# Interface mutations in a nanobody against antibiotic biosynthesis monooxygenase

The starting design was a 126-residue nanobody (VHH) modelled against antibiotic biosynthesis monooxygenase from Pseudomonadota. All structures and outcomes here are predictions, with no binding measurements behind them.

Target sequence: MALHVIASLYLKPEHAEAAEAELRSMVAKTRTEPGNRRYDLFREQDGSPNLHLYEIYDDQAAFDAHLASPYFGEFRVKSADWFAAPPVIKVLSGIDVAE

Starting nanobody: QVQLVESGGGLVQAGGSLRLSCAASGLDFSKYIMAWFRRAPGKEREFVAAINLFDGSTYYADSVKGRFTISRDHAKNTVSLQMNSLRPEDTAVYYCAAIRWLFESLLGRSDWYDYWGQGTRVTVSA

Structure prediction before any mutation:
Amino acid sequence: MALHVIASLYLKPEHAEAAEAELRSMVAKTRTEPGNRRYDLFREQDGSPNLHLYEIYDDQAAFDAHLASPYFGEFRVKSADWFAAPPVIKVLSGIDVAE
Amino acid sequence: QVQLVESGGGLVQAGGSLRLSCAASGLDFSKYIMAWFRRAPGKEREFVAAINLFDGSTYYADSVKGRFTISRDHAKNTVSLQMNSLRPEDTAVYYCAAIRWLFESLLGRSDWYDYWGQGTRVTVSA
């Protein structure tokens, strides 16, 4: 059963540009994972520095593999001082999800 | 540079109360989730409670709900665990831990926390 993930990254304004650049790199790497089905990066339309991701994985093992990747670990270290609030990651079950 | 130091452990009789404290230094306090874990002899670390230091949201293991209360003090950079109605099975070394990322479904995974204290011993006698 597919896992759906919404991640919200609440960036400090002075770090938003660097965060977006790093996340574009992570998007490219994550999409090569055999168990990743979707990894989309969004910004808010109102000029907010916040970034959001919508992600889909084959199952829990696929998501665990993403979390264990060296590039995810490197991002957590590099971004340690970039956030205005703790990032929030929600793992979701579908109720009514389009194909 | 991040240091977490637990205090307040000791010996207490069943039904009693104890308050643990975790002093945090070298971190931007409001940007972390802090948690208490415990390890009984011969067992693995077990999640007890967590608090989001930014907004004050709290999370509890089922085994301690209604008996334990986690709280924060921004002025002192401390997190406390008030433990009431203690039972012999609460006997353990209690550890404070910190992580920057909120994964609600994963708060119980000790391998996700970046920083750890050295622990404080709690013994609950019958």

Numbering is sequential along each chain and follows no antibody scheme. CDR3 made most of the interface. Its W101 sat among mostly nonpolar target side chains, and its L102 backbone hydrogen-bonded to that of target P87 and I89. Binder E104, R109 and D114 formed salt bridges with target K90, D64 and R76, respectively. CDR1 and CDR2 rested on the target loop at A84 to P86.

Each mutant was made from the best design so far, called the baseline, and compared with it.

## W101→M

W101 in CDR3 contacted target L9, F75, R76, F83, P87 and I89. Methionine here was about level by the score, and the baseline stayed. M101 kept only P87 and I89 from that set but reached target F72, while binder W112 gained a backbone hydrogen bond to target R76. These gains may have offset the loss of the ring.

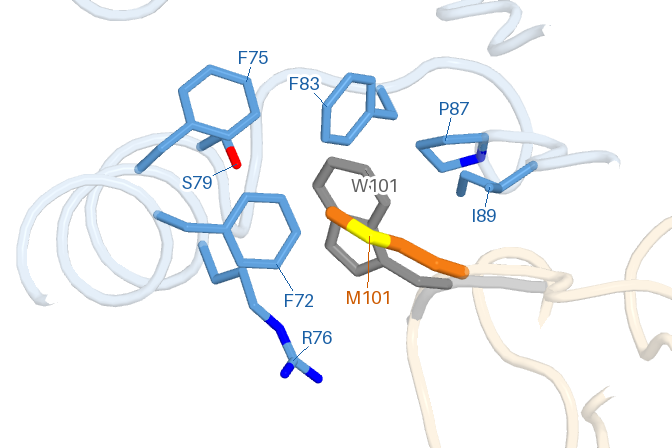
W101→M, with the old side chain in gray, the new one in orange and target F72, F75, R76, S79, F83, P87 and I89 in blue. Only one of the repeated predictions is pictured each time, with dashes for its possible hydrogen bonds; the text counts only contacts that most of the models share.

## S105→W

S105 in CDR3 only grazed target V91. Its mutation to tryptophan was computed to be unfavorable and was dropped. The mutant could not be placed reliably on the target, possibly because the site had no room for an indole.

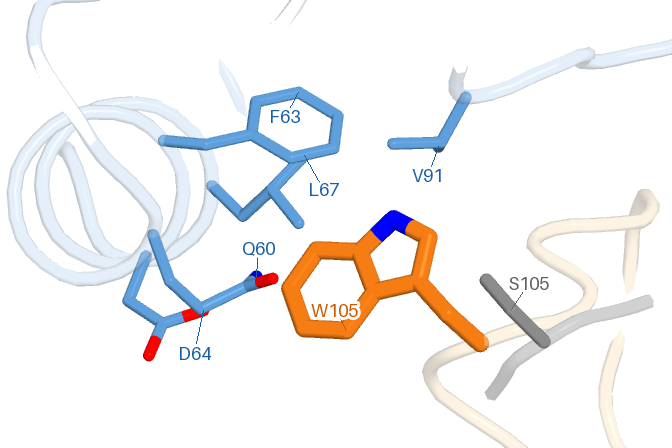
S105→W with target Q60, F63, D64, L67 and V91.

## F54→E

The ring of F54 in CDR2 lay against target A85 and P86. Glutamate was computed to be roughly neutral, so phenylalanine was retained. E54 touched the same residues, suggesting that this loop contact did not require an aromatic ring.

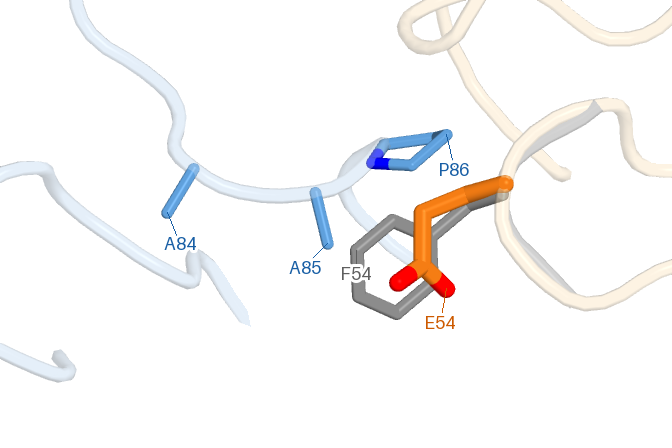
F54→E beside target A84, A85 and P86.

## F103→P

F103 in CDR3 leaned on target L67 and I89. The proline mutant was inferior by the score and was set aside. It had no dependable pose. Proline restricts the backbone and lacks an amide hydrogen, so it may have disturbed the pairing of neighboring binder L102 with the target.

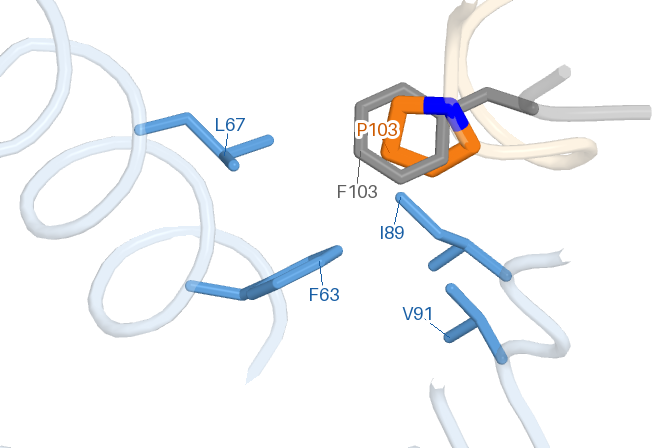
F103→P with target F63, L67, I89 and V91.

## K31→M

K31 in CDR1 touched target A84 and held its positive charge near target K12. Methionine was computed to be favorable, and this mutant became the baseline. M31 lay along target F83, A84, A85 and P86. It probably relieved the charge repulsion while offering a long, flexible, nonpolar side chain to a nonpolar loop.

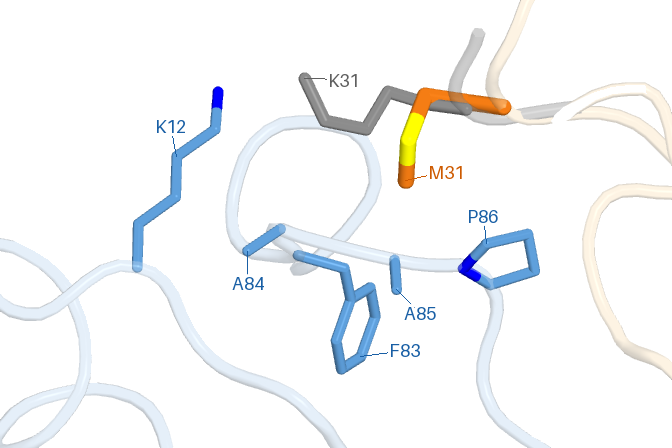
K31→M with target K12 and the F83 to P86 loop.

## R100→Q

R100 in CDR3 rested on target A80 and hydrogen-bonded to its backbone. Glutamine proved superior by the score and was carried forward with M31. Q100 preserved those interactions and also reached target F83. A shorter, neutral amide may have suited this nonpolar patch by supplying the hydrogen bond without a charge.

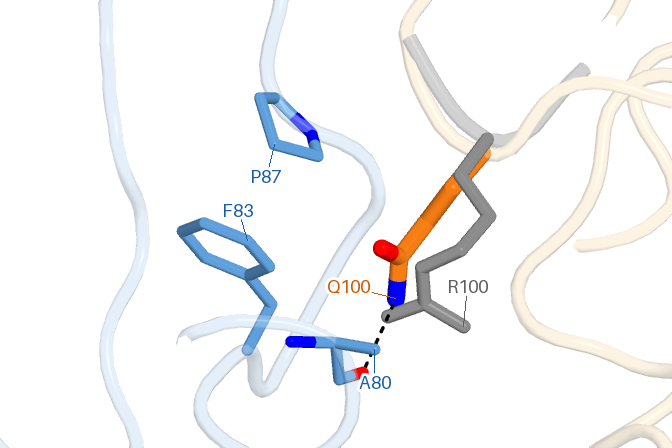
R100→Q near target A80, F83 and P87.

## M31→V

Binder M31 covered the target loop from F83 to P86. Valine was computed to be strongly unfavorable, and methionine stayed. The nanobody adopted a different pose, in which V31 merely brushed target I89 and V91. A short, branched side chain may have been unable to span the loop, though that alone hardly explains the shift.

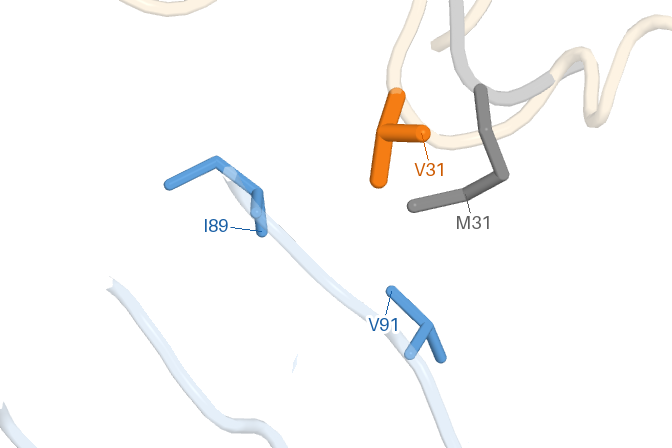
M31→V with target I89 and V91, the old binder superimposed on the new pose.

## F54→L

Binder F54 still sat on target A85 and P86. With leucine there, the design was far inferior by the score and was discarded. No reliable placement emerged. Leucine's branched shape may have fitted the loop poorly, since loss of the ring had been tolerated with glutamate on the earlier baseline.

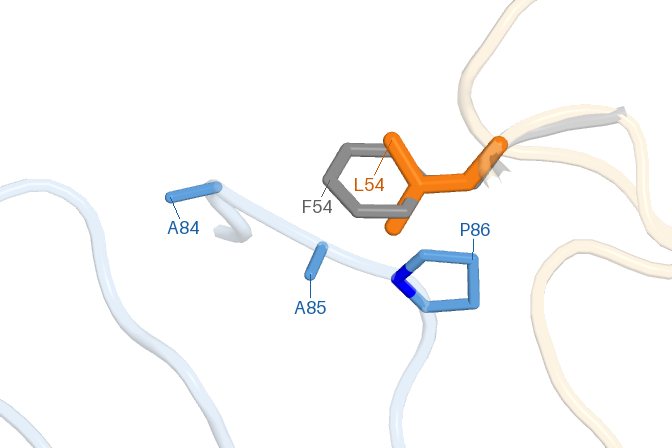
F54→L with target A84, A85 and P86, the mutant superimposed on the earlier design's pose.

## W112→F

In the baseline, W112 of CDR3 contacted L67 on a target helix. The change to phenylalanine was computed to be highly unfavorable and was not kept. F112 still met L67, and binder F103 and L106 gained contacts with target F72 and L67, respectively. However, binder Q100 lost target F83, W101 lost target L9, and L102 lost its backbone hydrogen bond to target P87. The larger indole may have held CDR3 in the shape those interactions needed.

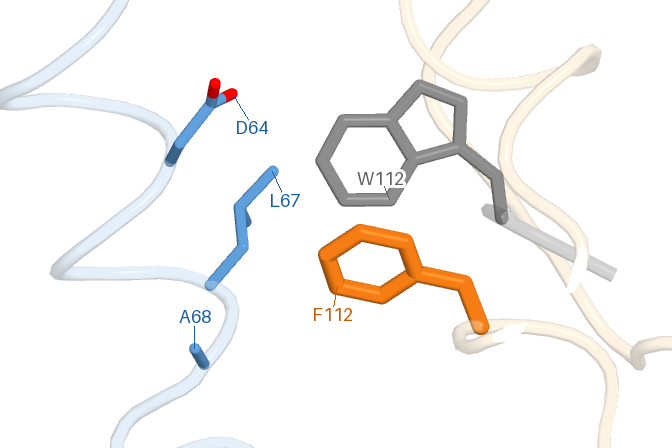
W112→F with target D64, L67 and A68.

## L102→Y

L102 in CDR3 paired its backbone with target P87 and I89 and laid its side chain on V88. Tyrosine was superior by the score and joined M31 and Q100 in the baseline. Y102 had the same partners, so the contacts did not explain the gain. Its broad ring may have covered the target strand at V88 more fully.

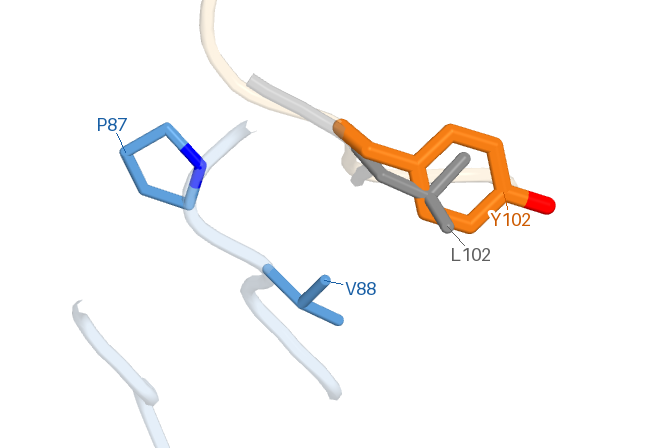
L102→Y beside target P87 and V88.

## F54→Y

This mutation added a hydroxyl to binder F54, whose ring met target A85 and P86. By the score it made little difference, and F54 remained. Y54 kept the same contacts, and its hydroxyl apparently found no partner on the target.

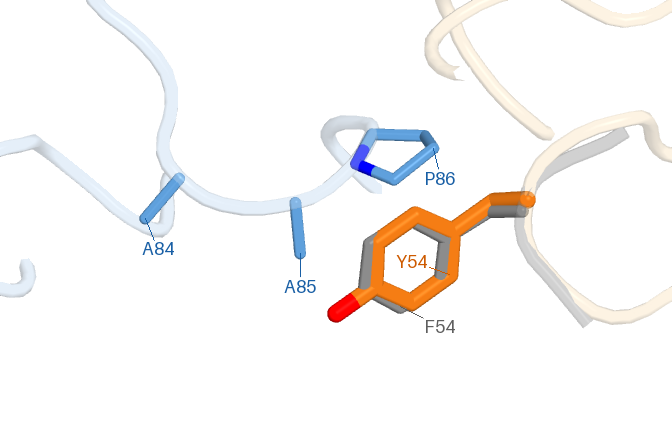
F54→Y near target A84, A85 and P86.

## F103→T

Binder F103 now contacted target F63, I89 and V91. Replacing it with threonine was computed to be favorable, and the mutation was adopted. T103 touched only I89, while binder Q100 gained contact with target P87. Threonine is small and favors extended backbones, so it may have let CDR3 settle better along the target strand.

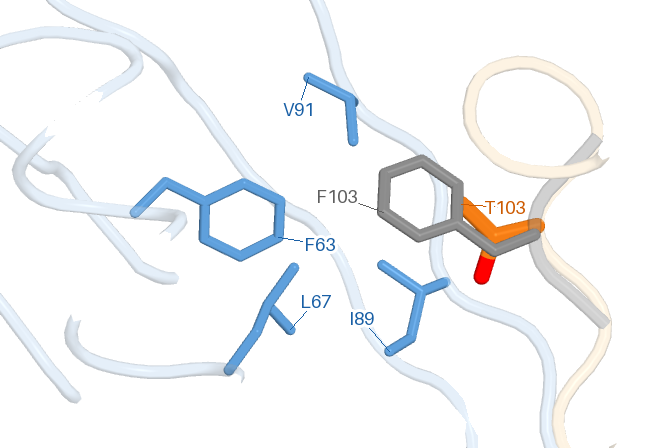
F103→T with target F63, L67, I89 and V91.

## T103→W

Binder T103, which touched target I89, was enlarged to tryptophan. The mutant was markedly inferior by the score, so threonine stayed. W103 reached target F63, I89 and V91, as phenylalanine had. Both aromatics thus trailed threonine, suggesting that bulk here cost more in fit than the added contact returned.

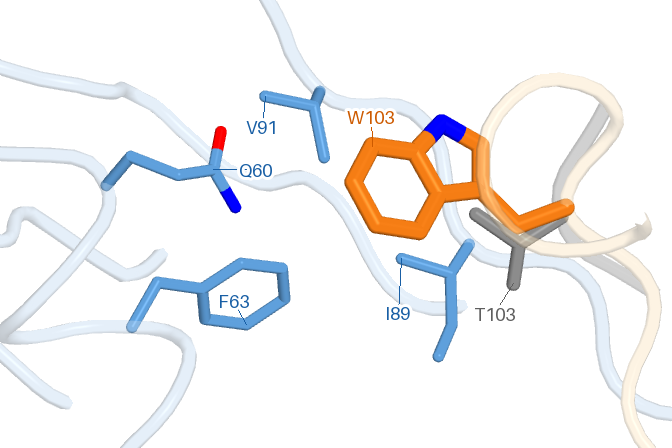
T103→W with target Q60, F63, I89 and V91.

## Q100→Y

Binder Q100 hydrogen-bonded to the backbone of target A80 and lay against A80, F83 and P87. Tyrosine was computed to be very unfavorable and was rejected. Y100 kept that packing and added target R76, but traded the A80 hydrogen bond for bonds to target S79 and the R76 backbone. Binder T103 gained a hydrogen bond to the target I89 backbone, while W101 lost target F83. The ring may have crowded neighboring W101, although the contacts did not clearly account for so large a drop.

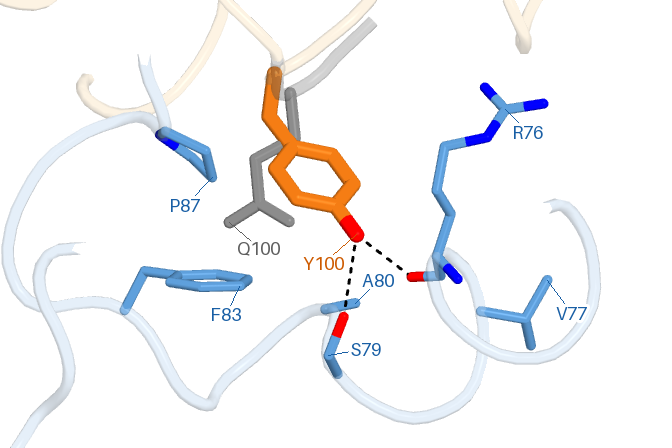
Q100→Y among target R76, V77, S79, A80, F83 and P87.

## M31→S

Serine replaced binder M31, which ran along target F83 to P86. This mutant was inferior by the score, leaving the baseline unchanged. S31 only skimmed target P86, and binder Q100 lost target P87. Like valine, serine was uncharged but short, which suggested that methionine's reach mattered as well as its neutrality.

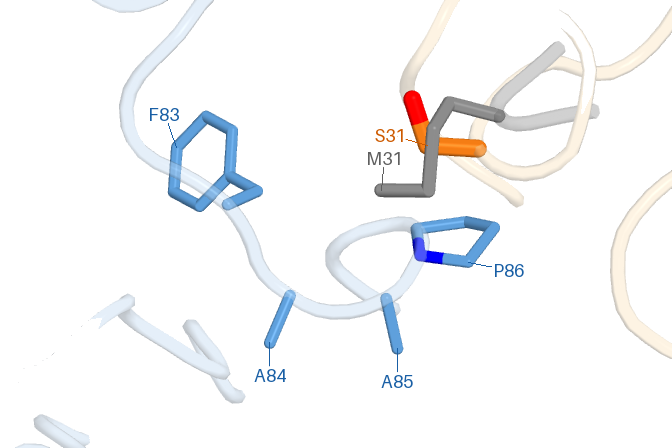
M31→S with target F83, A84, A85 and P86.

## Y32→V

Y32 in CDR1 made only glancing contact with target A80. Valine was computed to be unfavorable, and tyrosine was kept. V32 had no persistent target contact, and binder Q100 and W112 lost target P87 and F72, respectively. The tyrosine may have served mainly to support CDR3 from within the nanobody.

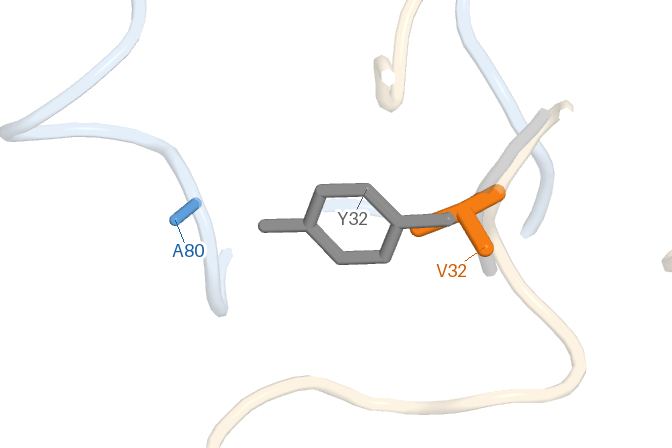
Y32→V with target A80.

## The final design and what the target favors

The best design carried K31→M + R100→Q + L102→Y + F103→T. It was far superior to the start by the score, and its interface was predicted with confidence.

Final nanobody: QVQLVESGGGLVQAGGSLRLSCAASGLDFSMYIMAWFRRAPGKEREFVAAINLFDGSTYYADSVKGRFTISRDHAKNTVSLQMNSLRPEDTAVYYCAAIQWYTESLLGRSDWYDYWGQGTRVTVSA

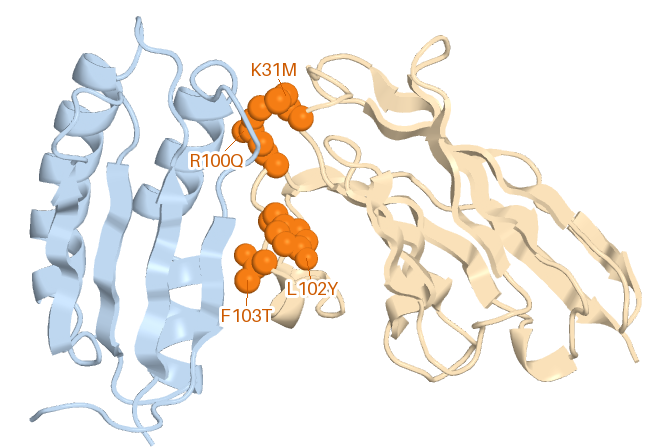
The final complex, with the target in pale blue, the binder in pale orange and the side chains that differ from the start as orange spheres.

The predictions favored a CDR3 that paired its backbone with target P87 and I89 through position 102, where tyrosine outranked leucine over target V88. Nearby, they preferred modest, neutral side chains: glutamine at 100, hydrogen-bonded to the target A80 backbone, and threonine at 103, against target I89. Binder W101 occupied the site formed by target L9, F72, F75, R76, F83, P87 and I89, although methionine did about as well in the starting design. Position 112 favored tryptophan, which met target L67, F72 and I89. Salt bridges from binder R109 and D114 to target D64 and R76 persisted but were not tested by mutation.

Over the target's F83 to P86 loop, the predictions favored a long, uncharged side chain at binder position 31 and accepted phenylalanine, tyrosine or glutamate at 54.

They argued against lysine or short residues at 31, leucine at 54, arginine or tyrosine at 100, proline or large aromatics at 103, and tryptophan at 105. They also disfavored shrinking binder Y32 or W112, which may brace CDR3. A side chain that touched more of the target did not reliably improve predicted binding.